# Side-chain swaps in a minibinder against a bacterial TNase-like protein

The target is a bacterial TNase-like domain-containing protein.

Target sequence: MMTDSRATSILSGRITHVRDGDTFEVNGVPVRISALDCPENSTTAGQKVTRFAKQFKGKQATCELTGAKTYDRVVGYCSINGKDFAQTMMDKTSCKLWTKYDVWNRY

Starting binder sequence: VPFYYDDEEDIADFSPERRAQYRRTMRQFYKPFSLVPPNGRTSVTIWNRRTGRTGTYFYDASRPRASIRRVRRAFRRWFRRNFLQ

All structures and outcomes here are predictions from a structural model, and none has been verified by experiment.

## Variant 1: Q28L and V44A

Would swapping in Q28L and V44A improve the starting binder, our first incumbent?

Result: Probably not; predicted binding looks far worse.

In the binder's second helix, Q28 only grazes target S9, T66 and G67, and leucine is similarly peripheral. On the first strand, binder V44 rests against target S9, whereas the shorter alanine hardly reaches it. Binder L35 gains contact with target P30, but the lost strand packing or lost glutamine amide may matter more. Neither swap is tested alone, and neither is kept.

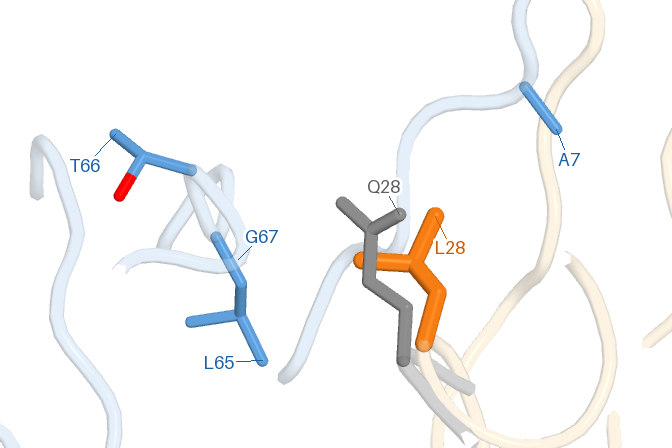
Q28L, with the old side chain in gray, the new one in orange, and target A7, L65, T66 and G67 in blue. Each close-up shows one of several predicted models, with close polar atoms joined by dashes; only those that persist from model to model count as bonds in the text.

## Variant 2: T45A

Does T45A give the binder better predicted affinity than the incumbent has?

Result: No, its predicted affinity is far poorer.

Binder T45, on the first strand, forms a backbone hydrogen bond with target I10. With alanine, the binder cannot be placed reliably on the target. Alanine has the same backbone groups, so the cause may be indirect: threonine branches at its beta carbon, which favors the extended shape that strand pairing needs.

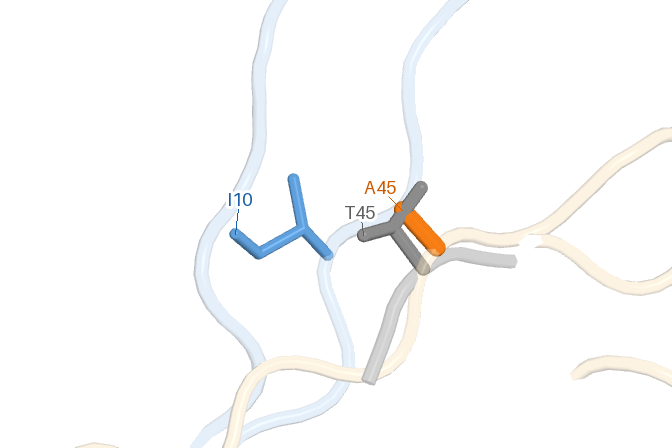
T45A beside target I10.

## Variant 3: F29T and P37N

Do F29T and P37N together raise, lower or preserve predicted binding?

Result: They lower it sharply in the model.

In the incumbent, F29 of the second helix brushes target S9, and the binder's loop residue P37 lies against target G28. The variant has no dependable bound arrangement. Removing an aromatic ring could disturb the binder's own packing, and removing proline could loosen the loop, but this pair cannot separate the effects.

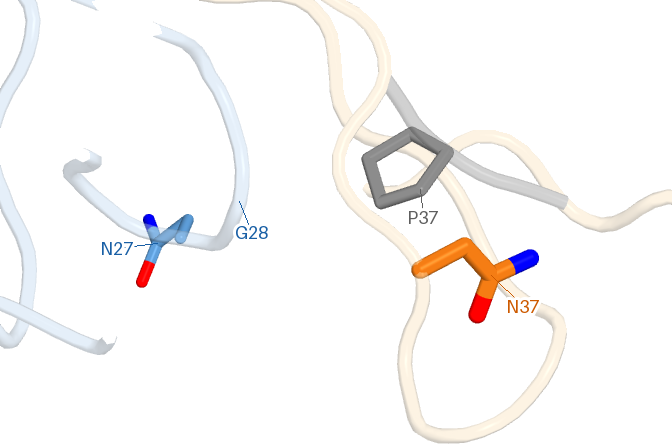
P37N near target N27 and G28, with the variant laid onto the earlier design's pose.

## Variant 4: R49A

How is the R49A variant expected to bind compared with the incumbent?

Result: It is predicted to bind about equally well, and is not kept.

Binder R49, in a loop, lies against target R6, pairs with its backbone and forms a salt bridge with target E64. It also sits near the like charge of target R106. Alanine retains only a faint touch on target R6. Relief from repulsion may offset the lost attractions.

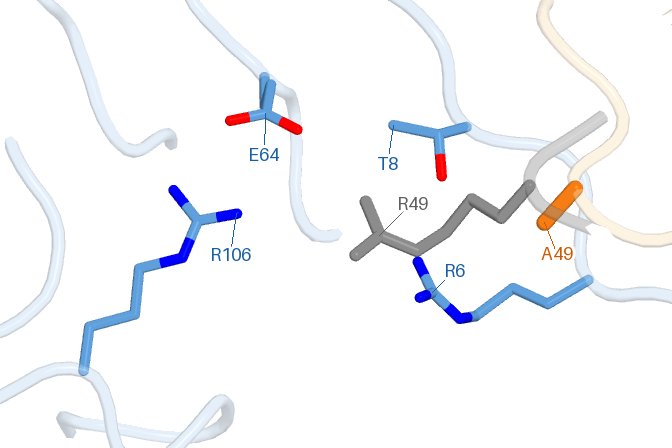
R49A among target R6, T8, E64 and R106.

## Variant 5: W47R

Would W47R be a gain or a loss for binding?

Result: A predicted gain, and this variant becomes the incumbent.

On the first strand, binder W47 makes a backbone hydrogen bond with target T8 and leans on target I10. Arginine preserves both and adds a salt bridge to target E64, while binder F83 gains contact with target R6. Arginine probably suits this spot because its hydrocarbon stem can cover the isoleucine while its charged tip reaches the glutamate.

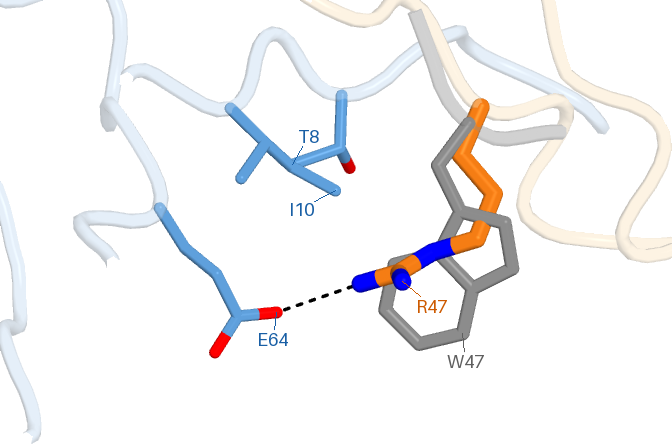
W47R with target T8, I10 and E64.

## Variant 6: L35F and T42I

Would L35F with T42I make the binder better?

Result: Probably not; modelled binding looks worse.

In the second helix, binder L35 nestles against target V29, D72 and R73. Phenylalanine trades target V29 for P30 and V74. On the first strand, binder T42 hydrogen-bonds to target N27, while isoleucine, lacking a hydroxyl, settles on target L11 and V29 instead.

Elsewhere, binder R41 gains a backbone hydrogen bond to target N27 and binder R50 meets target D4, but binder K31 and F83 lose their links to target T70 and R6, respectively. The added nonpolar contact apparently fails to repay the losses.

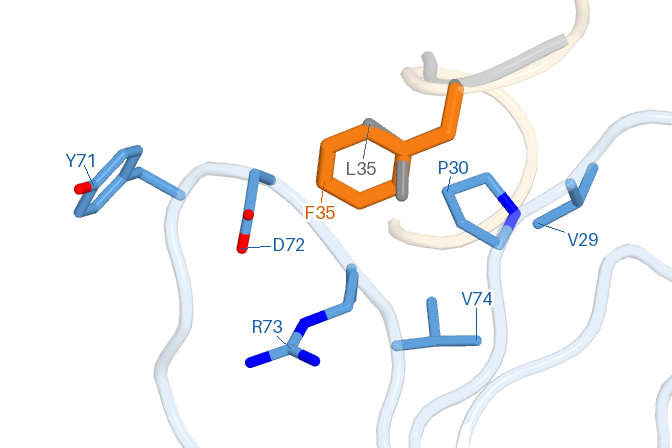
L35F amid target V29, P30, Y71, D72, R73 and V74.

## Variant 7: P37N

Does P37N alone give better affinity than the incumbent has?

Result: No, computed affinity is much poorer.

The binder's proline sits against target G28, but asparagine only skims target E25 and G28. Binder V36 picks up target V29, while binder P32 loses target L65. Glycine leaves its backbone exposed, and a rigid proline ring may both cover that surface and hold the loop in shape. This swap could account for variant 3, though F29T may also contribute there.

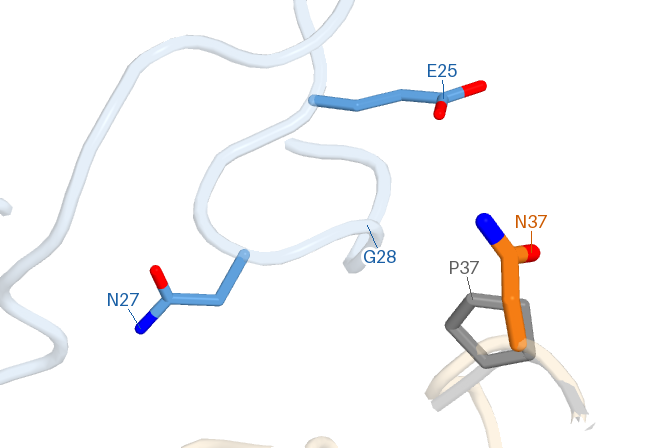
P37N beside target E25, N27 and G28.

## Variant 8: L35F

Does L35F by itself raise, lower or preserve binding?

Result: It roughly preserves predicted binding, so the incumbent stays.

The ring again exchanges target V29 for P30 and V74 while retaining D72 and R73. Binder K31 gains a hydrogen bond to the backbone of target A68, and binder F83 leaves target R6. This patch seems to accept either hydrophobic side chain, which points to T42I, alone or in combination, as the liability in variant 6.

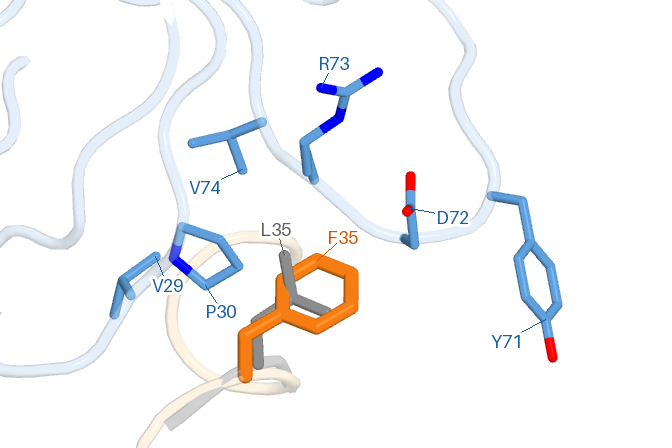
L35F with target V29, P30, Y71, D72, R73 and V74.

## Variant 9: R50P

Would R50P be a gain or a loss for binding?

Result: Neither; predicted binding is about the same, and the swap is left behind.

The binder's loop residue R50 rests on target S5, and proline rests on neighboring target R6 instead. The arginine has no salt bridge with the target to lose, which may explain why its charge is dispensable.

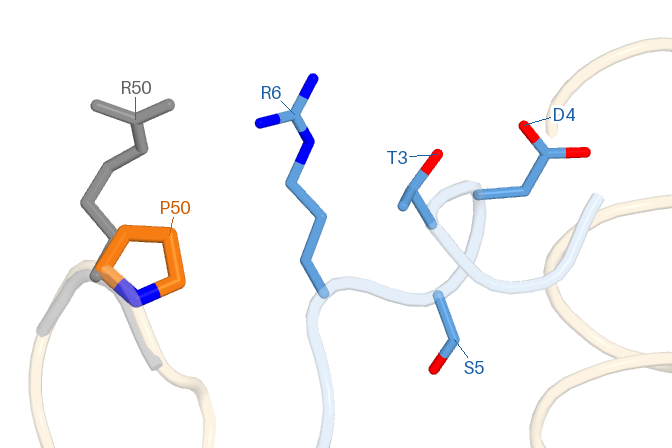
R50P alongside target T3, D4, S5 and R6.

## Variant 10: T45L and F83N

Would T45L and F83N make the binder better?

Result: Probably not; the prediction is far worse.

In the incumbent, T45 pairs with the backbone of target I10, and binder F83 in the third helix covers target S5 and R6. The variant yields no trustworthy complex. Leucine, like alanine, lacks threonine's beta branch and hydroxyl, and asparagine cannot supply a broad aromatic face. Either swap could be responsible.

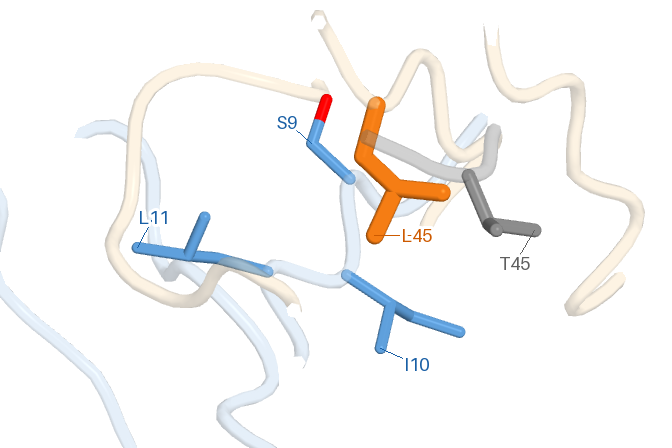
T45L near target S9, I10 and L11, with the variant superimposed on the earlier design's pose.

## Variant 11: F29Y and R47K

Do F29Y and R47K give better affinity than the incumbent has?

Result: No, expected affinity is far poorer.

Binder F29 only grazes target S9, while binder R47 engages target T8, I10 and E64. After the swaps, the binder's placement is uncertain. Lysine keeps the charge but has less reach and fewer hydrogen-bond donors, and tyrosine's hydroxyl may fit poorly within the binder. Conservative swaps can evidently be costly, though the blame cannot be divided here.

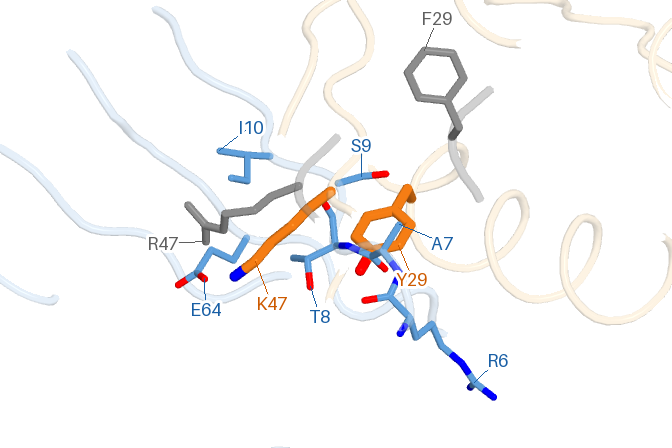
R47K and F29Y with target R6, A7, T8, S9, I10 and E64, the variant laid onto the earlier design's pose.

## Variant 12: R41H and I46V

Do R41H and I46V raise, lower or preserve binding?

Result: They lower predicted binding greatly.

Both sit on the first strand, where binder R41 lightly touches target N27 and binder I46 skims target A7, T8 and S9. Neither replacement holds a lasting contact. The binder shifts, its R47 slipping off target I10 and its R49 off target T8. Residues with little direct contact may still help position their neighbors.

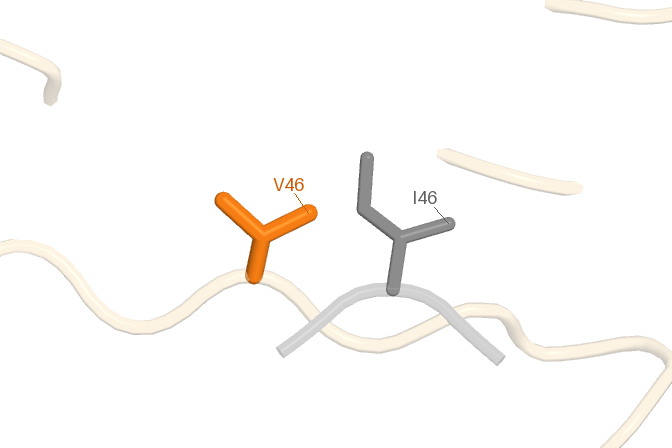
I46V, with the old binder laid onto the new pose and no target residue close enough to draw.

## Variant 13: V36T and R47M

How does the variant with V36T and R47M bind compared with the incumbent?

Result: It is predicted to bind far more weakly.

No reliable binding mode emerges. Methionine could in principle cover target I10 as binder R47 does, but it cannot form the salt bridge to target E64. Threonine also adds polarity at the binder's loop residue V36, which brushes the nonpolar target V29. The missing charge is a plausible cause, but is not isolated.

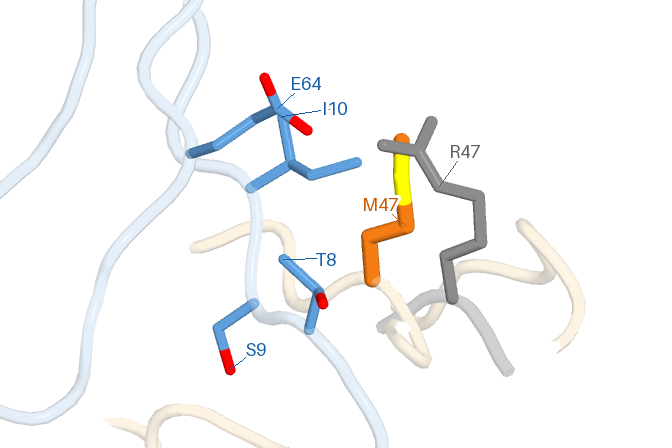
R47M near target T8, S9, I10 and E64, with the variant placed on the earlier design's pose.

## Variant 14: R18L and K31D

Would R18L with K31D be a gain or a loss for binding?

Result: A computed gain, and both swaps join W47R in the incumbent.

Both lie in the second helix, where binder position 18 has no persistent target contact before or after. Binder K31 hydrogen-bonds to the backbone of target T70 and touches target V74; aspartate lies against target K69 instead. Binder Q28 gains a backbone hydrogen bond to target S9, binder L35 trades target V29 for K69, and binder R49 leaves target T8.

A negative charge beside the target's lysine may help, although no salt bridge appears, and R18L could contribute through the binder's own helix.

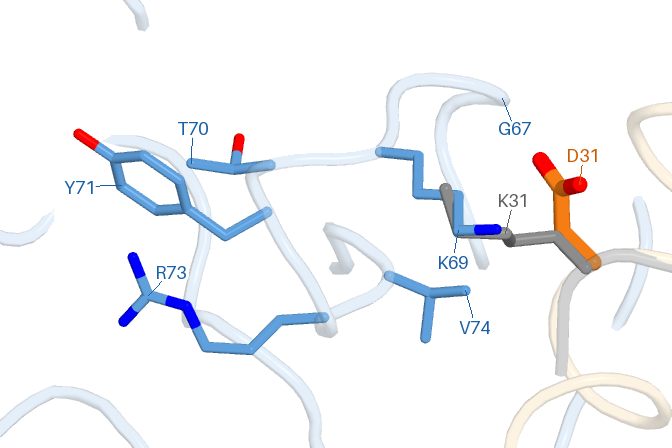
K31D among target G67, K69, T70, Y71, R73 and V74.

## Variant 15: T42Y

Would T42Y make the binder better?

Result: Probably not; predicted binding looks much worse.

Binder T42 tucks against target L11 and N27 and hydrogen-bonds to the latter. With tyrosine, the model finds no convincing fit. Tyrosine carries its hydroxyl at the far end of a bulky ring, so this outcome, along with T42I, suggests a need for a small polar side chain.

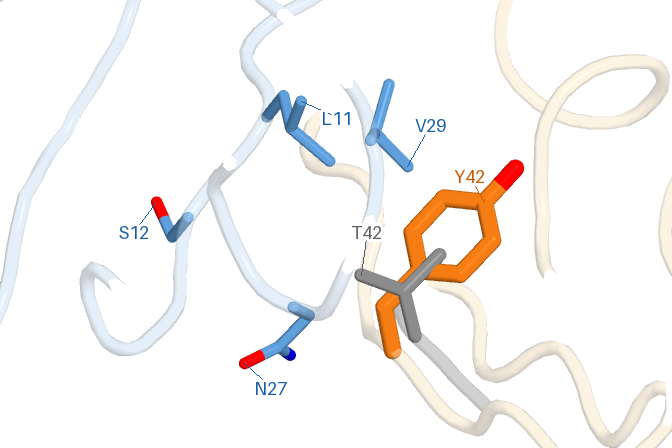
T42Y beside target L11, S12, N27 and V29.

## Variant 16: P32V

Does P32V give better affinity than the incumbent has?

Result: Yes, predicted affinity is better, and the swap is kept.

In the second helix, binder P32 contacts target L65 and V74, whereas valine contacts target V29. Binder Q21 now hydrogen-bonds to the backbone of target R6. Binder Q28 gives up its bond to target S9, reaching target L65 and the backbone of target G67, and binder T42 loses target L11. Valine restores the backbone NH that proline lacks, which may let the helix settle more favorably while keeping this position nonpolar.

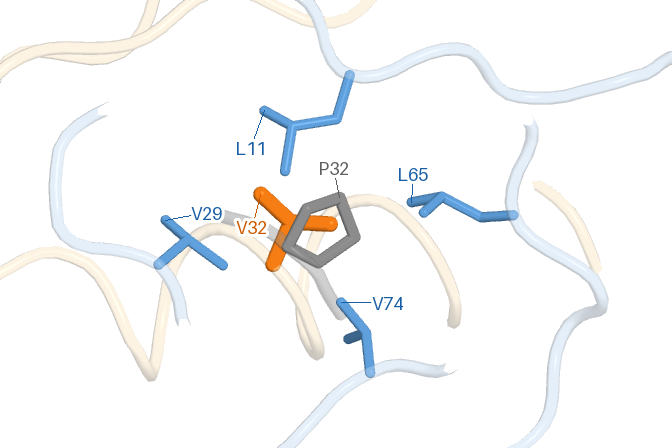
P32V with target L11, V29, L65 and V74.

## The resulting design

The best design overall is variant 16, which carries R18L, K31D, P32V and W47R. It is predicted to bind far better than the start, and its interface is modelled with confidence.

Final binder sequence: VPFYYDDEEDIADFSPELRAQYRRTMRQFYDVFSLVPPNGRTSVTIRNRRTGRTGTYFYDASRPRASIRRVRRAFRRWFRRNFLQ

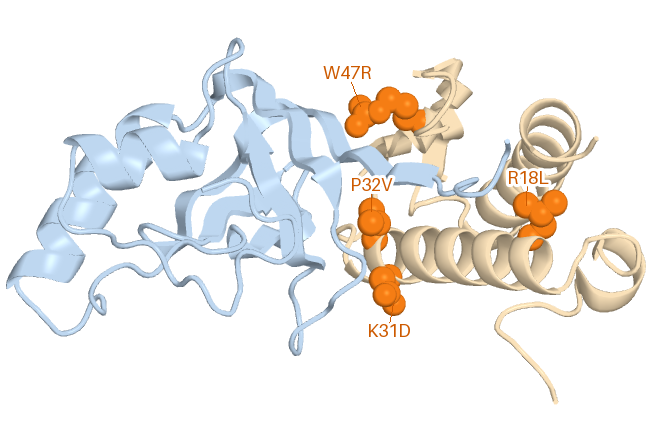
The whole final complex, with the target in pale blue, the binder in pale orange and the side chains that differ from the start as orange spheres.

## What this target wants from a binder

The predictions favor backbone pairing of binder T45, R47 and R49 with target I10, T8 and R6. Along that stretch they prefer threonine at binder position 45, arginine at 47 to span target I10 and E64, and a small hydrogen-bonding residue at binder position 42 facing target N27. In the preceding loop, they favor binder P37 against target G28.

On the binder's second helix, they favor valine over proline at 32, next to target V29, and accept leucine or phenylalanine at 35, against target D72 and R73. Binder Q21 and Q28 supply hydrogen bonds to the target backbone. Binder D31 beside target K69 is favored too, though tested only with R18L. Binder positions 49 and 50 tolerate the swaps tried.

The predictions argue against alanine at binder position 45, bulk at 42 and asparagine at 37. Less certainly, because the evidence comes from paired swaps, they also discourage replacing binder R47 or trimming binder V44 and I46.